The binder covered a surface of the ribosomal silencing factor RsfS that ran from the exposed face of a β-sheet, across its neighboring loops and a helical stretch, to the C-terminal tail. It mixed aliphatic and aromatic side chains with several acidic ones.

Target sequence: MQNEELVQLAVAALEDMKAKDITVIDVRGKTSVTDFMVIASGTSSRHVKSLADNVLEKVKEQGVRPIGSEGLDSGEWALLDLGDVVVHAMQVATRQFYDLERLWQGAEQSRAQHGGTQGYEPPDFDKE

Starting nanobody (VHH): EVQLVESGGGLVQAGGSLRLSCVASGINLRIAPLAWYRQPPGNERDWVATIDIILTDYADSVKGRFTVSRDNAKNTLYLQMNSLEPEDTATYYCWDFLRKIWGQGTLVTVSS

Structure prediction before any mutation:
Amino acid sequence: MQNEELVQLAVAALEDMKAKDITVIDVRGKTSVTDFMVIASGTSSRHVKSLADNVLEKVKEQGVRPIGSEGLDSGEWALLDLGDVVVHAMQVATRQFYDLERLWQGAEQSRAQHGGTQGYEPPDFDKE
Amino acid sequence: EVQLVESGGGLVQAGGSLRLSCVASGINLRIAPLAWYRQPPGNERDWVATIDIILTDYADSVKGRFTVSRDNAKNTLYLQMNSLEPEDTATYYCWDFLRKIWGQGTLVTVSS
Repeated sequence: MQNEELVQLAVAALEDMKAKDITVIDVRGKTSVTDFMVIASGTSSRHVKSLADNVLEKVKEQGVRPIGSEGLDSGEWALLDLGDVVVHAMQVATRQFYDLERLWQGAEQSRAQHGGTQGYEPPDFDKE
Repeated sequence: EVQLVESGGGLVQAGGSLRLSCVASGINLRIAPLAWYRQPPGNERDWVATIDIILTDYADSVKGRFTVSRDNAKNTLYLQMNSLEPEDTATYYCWDFLRKIWGQGTLVTVSS
């Protein structure tokens, strides 16, 4: 399957489960790990799990064998490794925290935001 | 089971080098965002370096001296530490952003 077809399949599976704020990022100039990142938000851990499960189901139906998945148990941030596409299904709060600090399309902006302690501090263990 | 196990700490003279390892059992190291932190004796935990799919980033205090890398075949994250200084003395931890877990840590002591 062409990587653009795989992106559209993943996006459709996310839309089918009413994902929020689906974003596709072309990373072919930024990393050799994968070609595209597809990021979407869910409103709860259950919603995030259903987003991730539907993506896995739909790609398997089309003969794509996922390399692996991470974070499905907690449903806070699920990563689906499809090879040429990596899908991120994240709760809204988790996405806001890490997306702002990381700025996956602009590393220099992430560094400016993380010049203080906020950008790469782990979540506060006592407040969760 | 998922766990992070650091190793490679020890006593080293100032100006020396040391390589730390973090074996990331049960984690897809190819895509997982991971970090190194350190806790100097009697102090708070400080961020050292982060690696994810797109970027590798370092705290200003270690930039140019430390390099993070990974070996997917061994499922191991590395921290290469060069030009070590006494203020680099700390327990070093790896951190998994997805699971919010720490390793047990490995102690690095840099003598003057």

Every structure and binding outcome here was a prediction, with no measurement behind it. Residues are numbered sequentially along each chain, not by an antibody scheme. Each round made substitutions in the incumbent, the best nanobody so far.

## Round 1: A32S

Binder A32, in CDR1, only grazed target L79. The A32S variant showed essentially unchanged predicted binding. Serine brushed target E70 and L79, and its hydroxyl apparently found no useful partner. The starting design stayed.

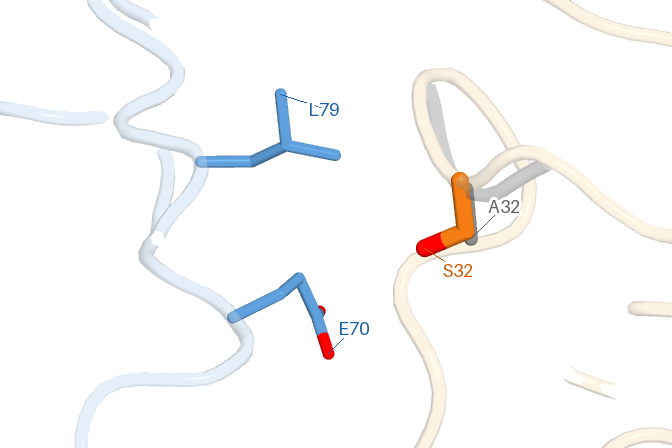
A32S beside target E70 and L79, with the old side chain gray, the new one orange and target residues blue. These views use one predicted model apiece and draw its polar contacts as dashes; the description keeps to bonds found in a majority of the models.

## Round 2: D52G and L98F

Binder D52, in CDR2, barely reached target W104, while L98, in CDR3, packed against target E70, W77 and L79. The variant's affinity was estimated to be lower than the incumbent's. No reliable pose emerged. Phenylalanine may have crowded the sheet, or glycine may have loosened CDR2.

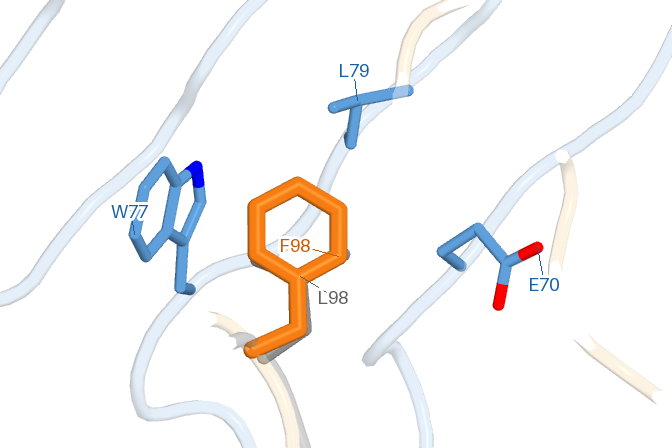
L98F with target E70, W77 and L79.

## Round 3: W95D and F97M

In CDR3, binder W95 lay against target P123 and F97 against target Y98. Predicted recognition of the target was about equal to the incumbent's. Aspartate still touched P123, and methionine met target Y120 instead. Neither ring seemed essential in this design, but the pair was not kept.

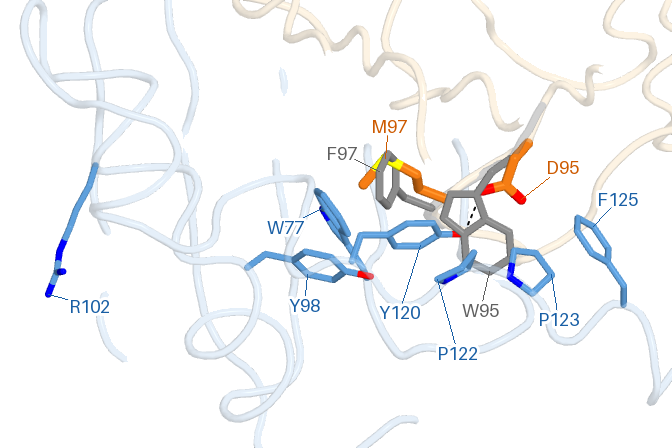
W95D and F97M near target Y98, Y120 and P123.

## Round 4: I31Y and P33Y

In CDR1, binder I31 packed on target L79 and D81, and P33 on target W77. Judged against the incumbent, the variant's modelled hold was looser. It could not be placed with confidence. Tyrosine was plausibly too bulky at one or both of these positions against the sheet.

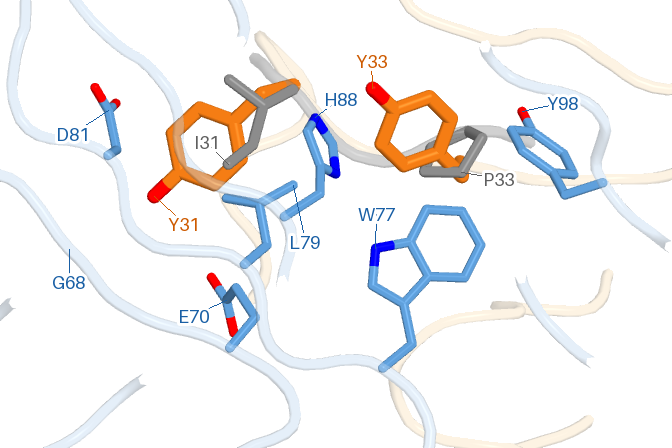
I31Y and P33Y with target W77, L79 and D81.

## Round 5: Y58W and R99I

Binder Y58, in CDR2, skimmed target R111, and R99, in CDR3, formed a salt bridge with target E70. Checked in silico, the pair looked like a wash. Neither new residue made a lasting contact, and packing was gained and lost elsewhere. The salt bridge appeared dispensable, perhaps because exposed ion pairs compete with water. The incumbent stayed.

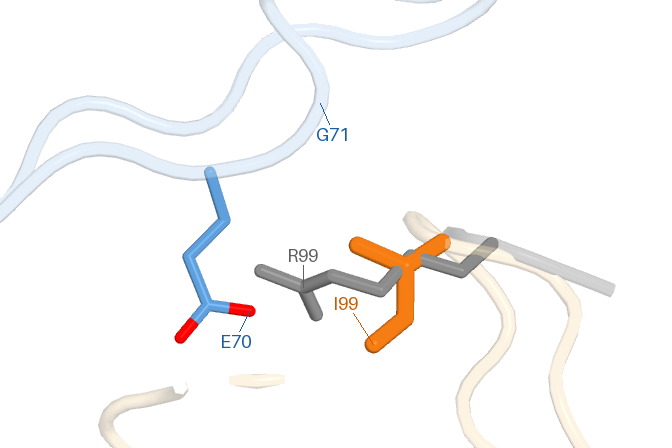
R99I near target E70 and G71.

## Round 6: G26V and L98W

Binder G26, in CDR1, had no persistent contact, whereas L98 rested on target E70, W77 and L79. The variant showed poorer predicted binding and gave no trustworthy pose. Together with round 2, this suggested little room for a ring at 98, although both rounds also swapped a glycine in or out, which can alter a loop.

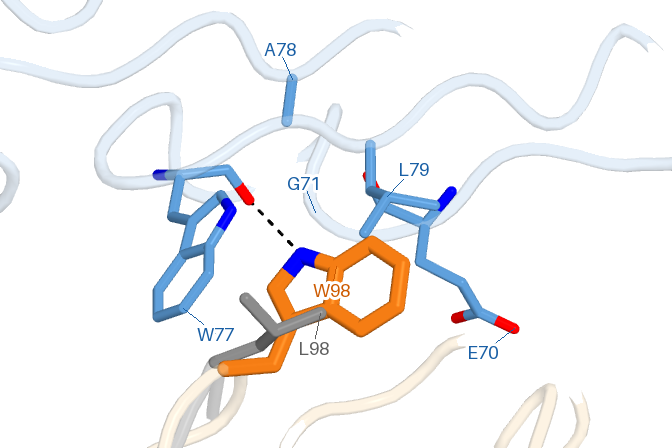
L98W with target E70, W77 and L79.

## Round 7: N28L

Binder N28, in CDR1, packed on target E70 and hydrogen-bonded to it through the backbone. The N28L variant's affinity was estimated to be higher than the incumbent's. Leucine kept that bond, which needed no particular side chain, and extended the packing to target G68 and S69. Covering more of this strand with a nonpolar group probably outweighed the framework's lost polar contacts with target Y120 and R111. N28L was carried forward.

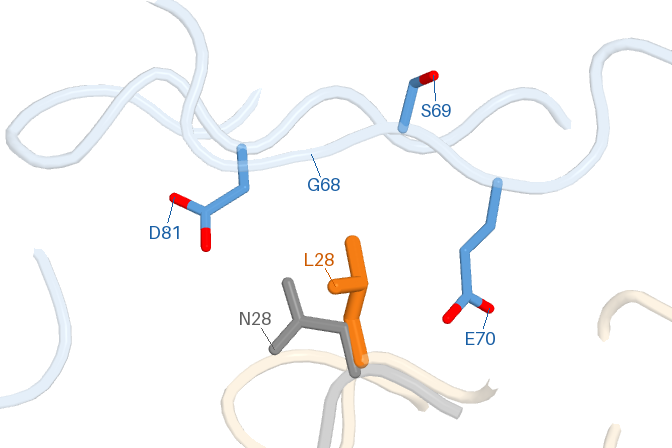
N28L along target G68, S69 and E70.

## Round 8: I54F and R99Y

Binder I54, in CDR2, touched target V27, K30, M37 and W104, and R99 paired with target E70. Predicted recognition was on a par with the incumbent's. In a shifted pose, phenylalanine lay on target I25, V27 and M37, and tyrosine hydrogen-bonded to E70. These looked like even exchanges, and neither was kept.

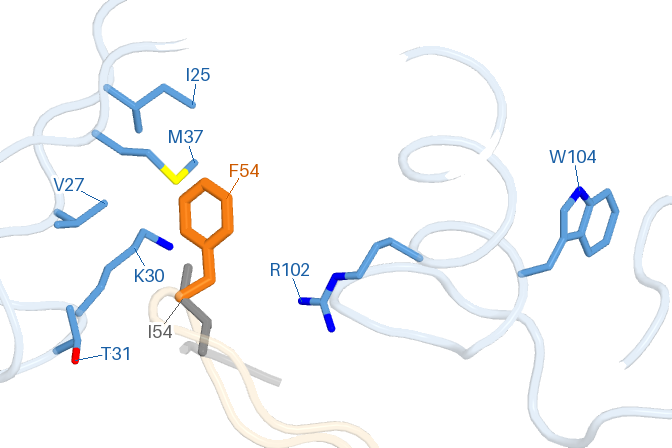
I54F among target I25, V27, M37 and W104.

## Round 9: I53L

Binder I53, in CDR2, packed on target V33, M37 and V86, with a backbone hydrogen bond to target T31. The I53L variant's modelled hold was neither firmer nor looser than the incumbent's. The pose moved, and leucine retained those contacts while adding target T34. This greasy patch seemed to accept either isomer, and the incumbent stayed.

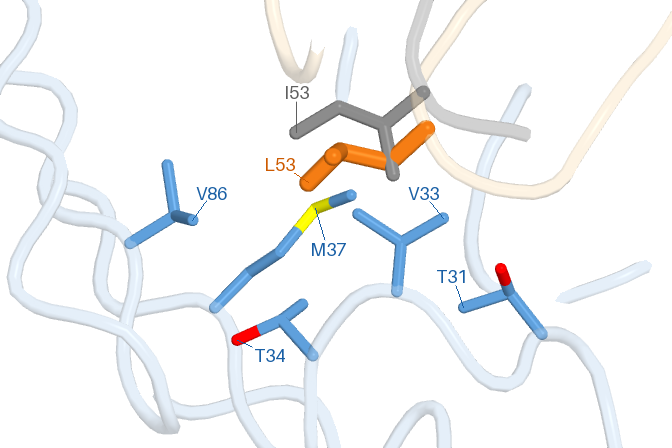
I53L with target T31, V33, T34, M37 and V86.

## Round 10: D52S and I53L

In the incumbent, binder D52 hydrogen-bonded to target Y98, and I53 sat on target V33, M37 and V86. Checked in silico, the pair looked like an upgrade. The pose shifted, with serine against target W104 and leucine on target V33, T34, V86 and W104. The backbone of binder F97 now bonded to target Y98.

Since I53L alone had made no difference, the gain pointed to D52S, by itself or in concert with leucine. A small neutral residue was probably easier to bury beside tryptophan than a carboxylate. Both were carried forward.

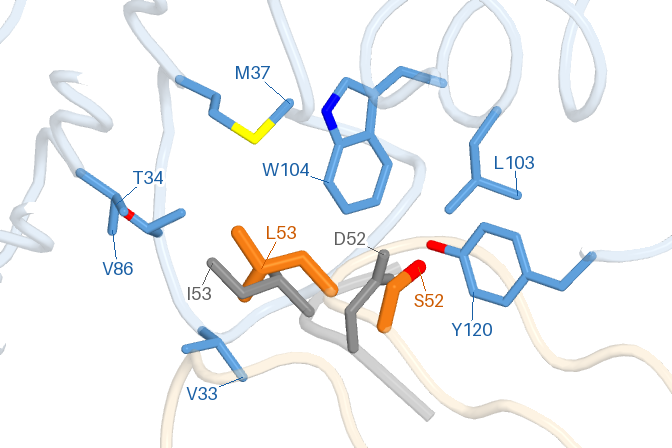
D52S and I53L near target V33, T34, V86 and W104.

## Round 11: S52L

Binder S52 nestled against target W104. The S52L variant showed much poorer predicted binding. Leucine reached target W77, L100 and Y120 instead, and the pose changed, with binder L28 leaving target S69 and F97 leaving target W77. The larger side chain probably made room for itself at the expense of the surrounding fit.

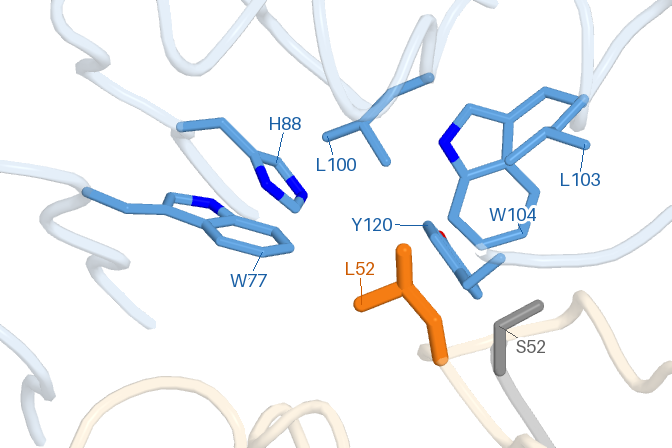
S52L among target W77, L100, W104 and Y120.

## Round 12: T50Y

Binder T50, in CDR2, packed on Y120 in the target's tail. The T50Y variant's affinity was estimated to be below the incumbent's. Tyrosine still touched Y120, and binder Y37 and D57 gained polar contacts, but the F97 bond to target Y98 and binder W102's packing on target P123 disappeared. Extra bulk may have been responsible, though the contacts gave no clear explanation.

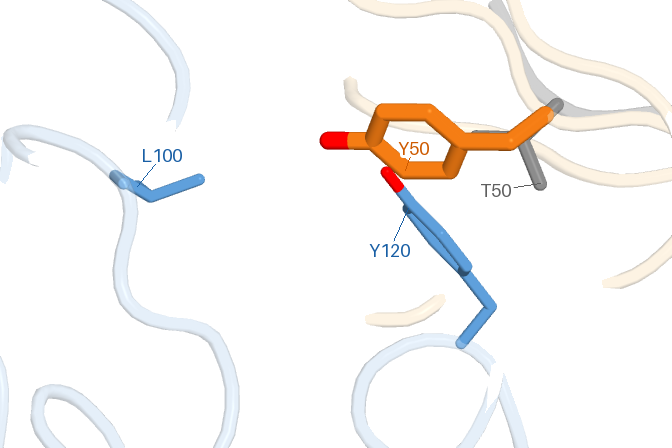
T50Y with target L100 and Y120.

## Round 13: I31L and L53E

Binder I31 packed on target L79, D81 and V86, and L53 on target V33, T34, V86 and W104. Predicted recognition was poorer than in the incumbent. The new leucine traded L79 for V33. Glutamate hydrogen-bonded to target H88 and touched target M37, but gave up the earlier packing. A charge in this nonpolar patch was a likely cost, although I31L may have contributed.

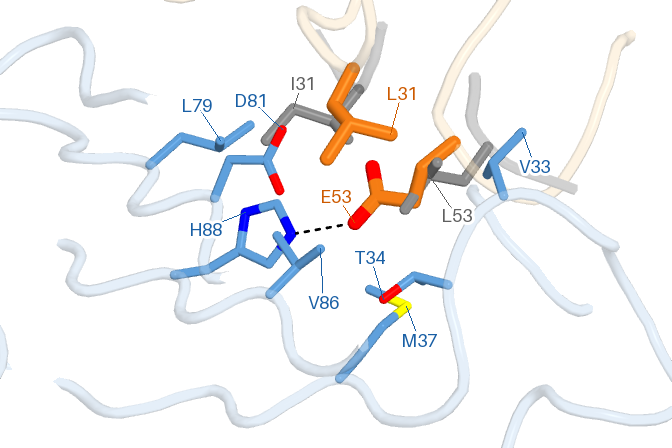
I31L and L53E near target V33, M37, L79, V86 and H88.

## Round 14: I31V and I54E

Binder I31 sat on target L79, D81 and V86, while I54 touched target V27, K30, T31 and W104. Judged against the incumbent, the variant's modelled hold was firmer. Valine preserved the same partners. Glutamate hydrogen-bonded to target T31 and S32, including the S32 backbone, and binder S52 gained a hydrogen bond to target W104.

The target loop's hydroxyls and backbone plausibly suited a carboxylate, but neither substitution was tested alone. Both were carried forward.

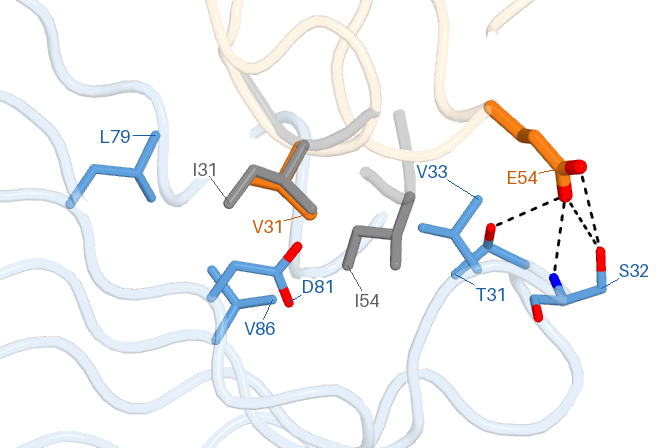
I31V and I54E with target T31, S32, V33, L79, D81 and V86, the old binder laid onto the new pose.

## Round 15: S52D and T56V

Binder S52 packed on and hydrogen-bonded to target W104, and T56, also in CDR2, scarcely touched target L103. Checked in silico, the pair looked like a downgrade. Aspartate kept both interactions with W104, while valine made no stable contact. Binder L55 lost target K30, and F97 lost target L100. A penalty for burying charge at 52 would fit round 10, but T56V could not be excluded.

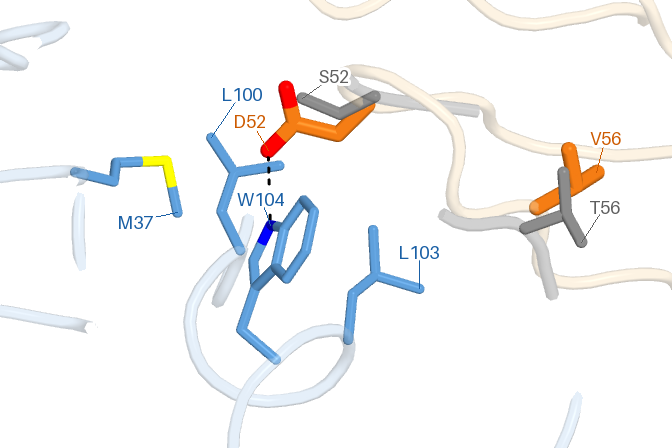
S52D and T56V near target L103 and W104.

## Round 16: R30K and T50S

Binder R30, in CDR1, formed a salt bridge with target D81, packed on target V33 and hydrogen-bonded to the backbone of target V33 and G83. T50 rested on target Y120. The variant showed weaker predicted binding. Lysine retained only the V33 packing, and serine barely met target L103 and Y120. Positive charge alone apparently could not replace arginine's broad, hydrogen-donating guanidinium group, though losing threonine's methyl may also have mattered.

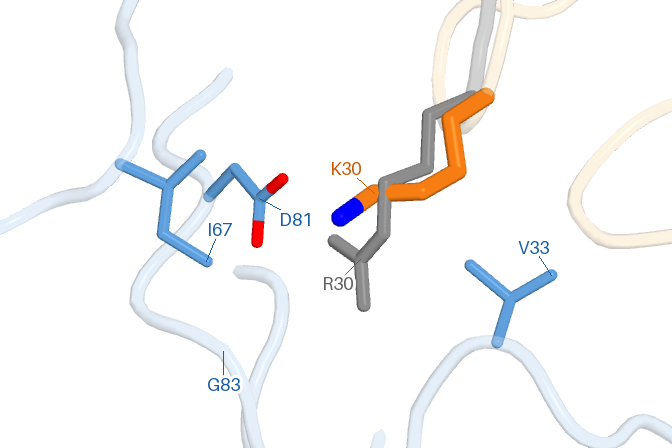
R30K with target V33, D81 and G83.

## Round 17: I27L and R30F

Binder I27, in CDR1, lightly touched target E70, and R30 bridged target V33, D81 and G83. The variant's affinity was estimated to be lower than the incumbent's. Leucine had no consistent partner, phenylalanine only packed on V33, and binder L28 lost its backbone bond to E70. Removing arginine's polar network was again a plausible cause, possibly compounded by I27L disturbing the loop.

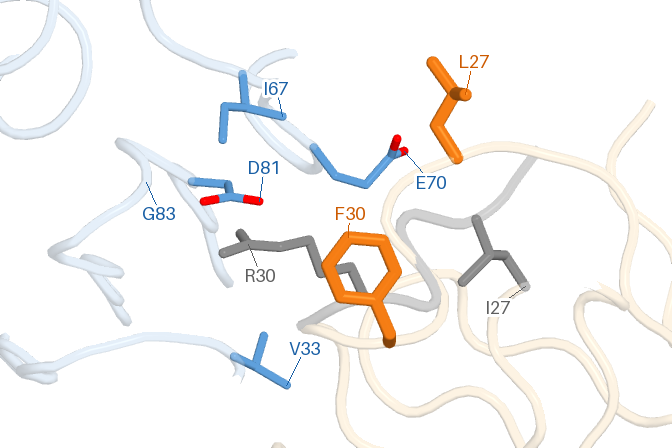
I27L and R30F near target V33, E70, D81 and G83.

## Round 18: V31G and F97L

Binder V31 covered target L79, D81 and V86, and F97 covered target W77, Y98 and L100. Predicted recognition was far poorer than in the incumbent. Leucine kept phenylalanine's partners, but glycine only brushed target L79 and H88. Binder L29 took the place of L28 on target G68 and S69, and the L28 backbone bond vanished. This suggested that glycine had left a gap and let CDR1 slip, although its effect was not isolated.

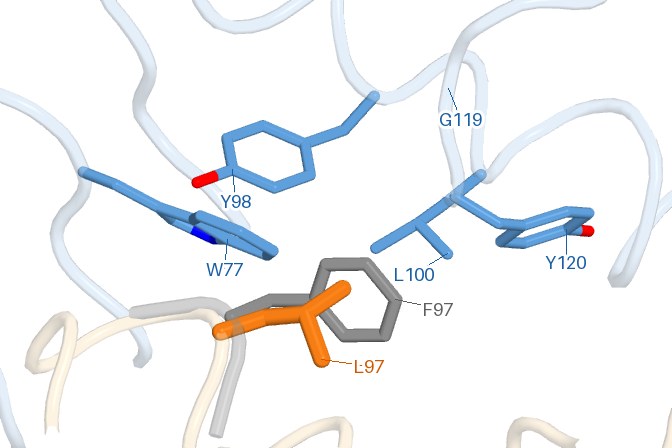
F97L with target W77, Y98 and L100.

## Round 19: L53K and L55M

Binder L53 packed on target T31, V33, T34 and M37, with its backbone bonded to T31. L55, also in CDR2, touched target K30, L103 and W104. The variant's modelled hold was much looser than the incumbent's. In an altered pose, lysine turned to target D81 and G83, methionine kept only W104, and binder R30 lost target V33. Lysine's new salt bridge with D81 probably competed with R30 while abandoning much of the nonpolar patch. The share due to L55M remained unknown.

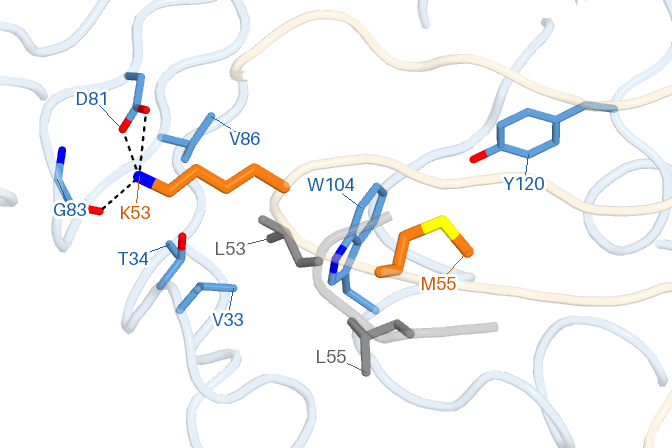
L53K and L55M near target V33, D81, G83 and W104.

## The final design

The round 14 variant was the best overall, carrying N28L, I31V, D52S, I53L and I54E. It was predicted to bind far better than the start, with a confidently modelled interface.

Final nanobody: EVQLVESGGGLVQAGGSLRLSCVASGILLRVAPLAWYRQPPGNERDWVATISLELTDYADSVKGRFTVSRDNAKNTLYLQMNSLEPEDTATYYCWDFLRKIWGQGTLVTVSS

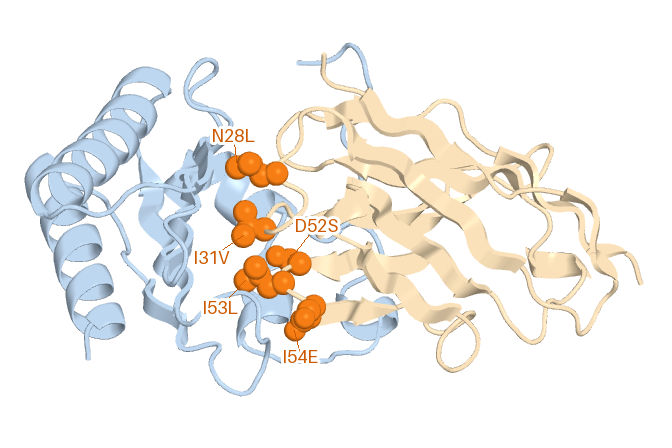
The whole final complex, with the target pale blue, the binder pale orange and side chains that differ from the start as orange spheres.

## What the target wanted

On the sheet, the predictions favored compact nonpolar side chains: binder L28 along target G68 to E70, valine or isoleucine at 31 over target L79 and V86, and P33 and L98 against target W77. They favored arginine at binder 30, which reached both target D81 and nearby backbone groups.

In CDR2, they favored a small neutral serine at 52 beside target W104, leucine or isoleucine at 53 on target V33 and M37, and threonine at 50 against target Y120. Glutamate at 54 appeared to suit target T31 and S32, though it arrived with I31V. Binder 32, 58, 95 and 99 looked more permissive.

The predictions argued most directly against bulk at binder 50 and 52. Paired substitutions also cautioned against aromatic rings at 31, 33 and 98, glycine at 31, charge at 52 or 53, and replacing R30.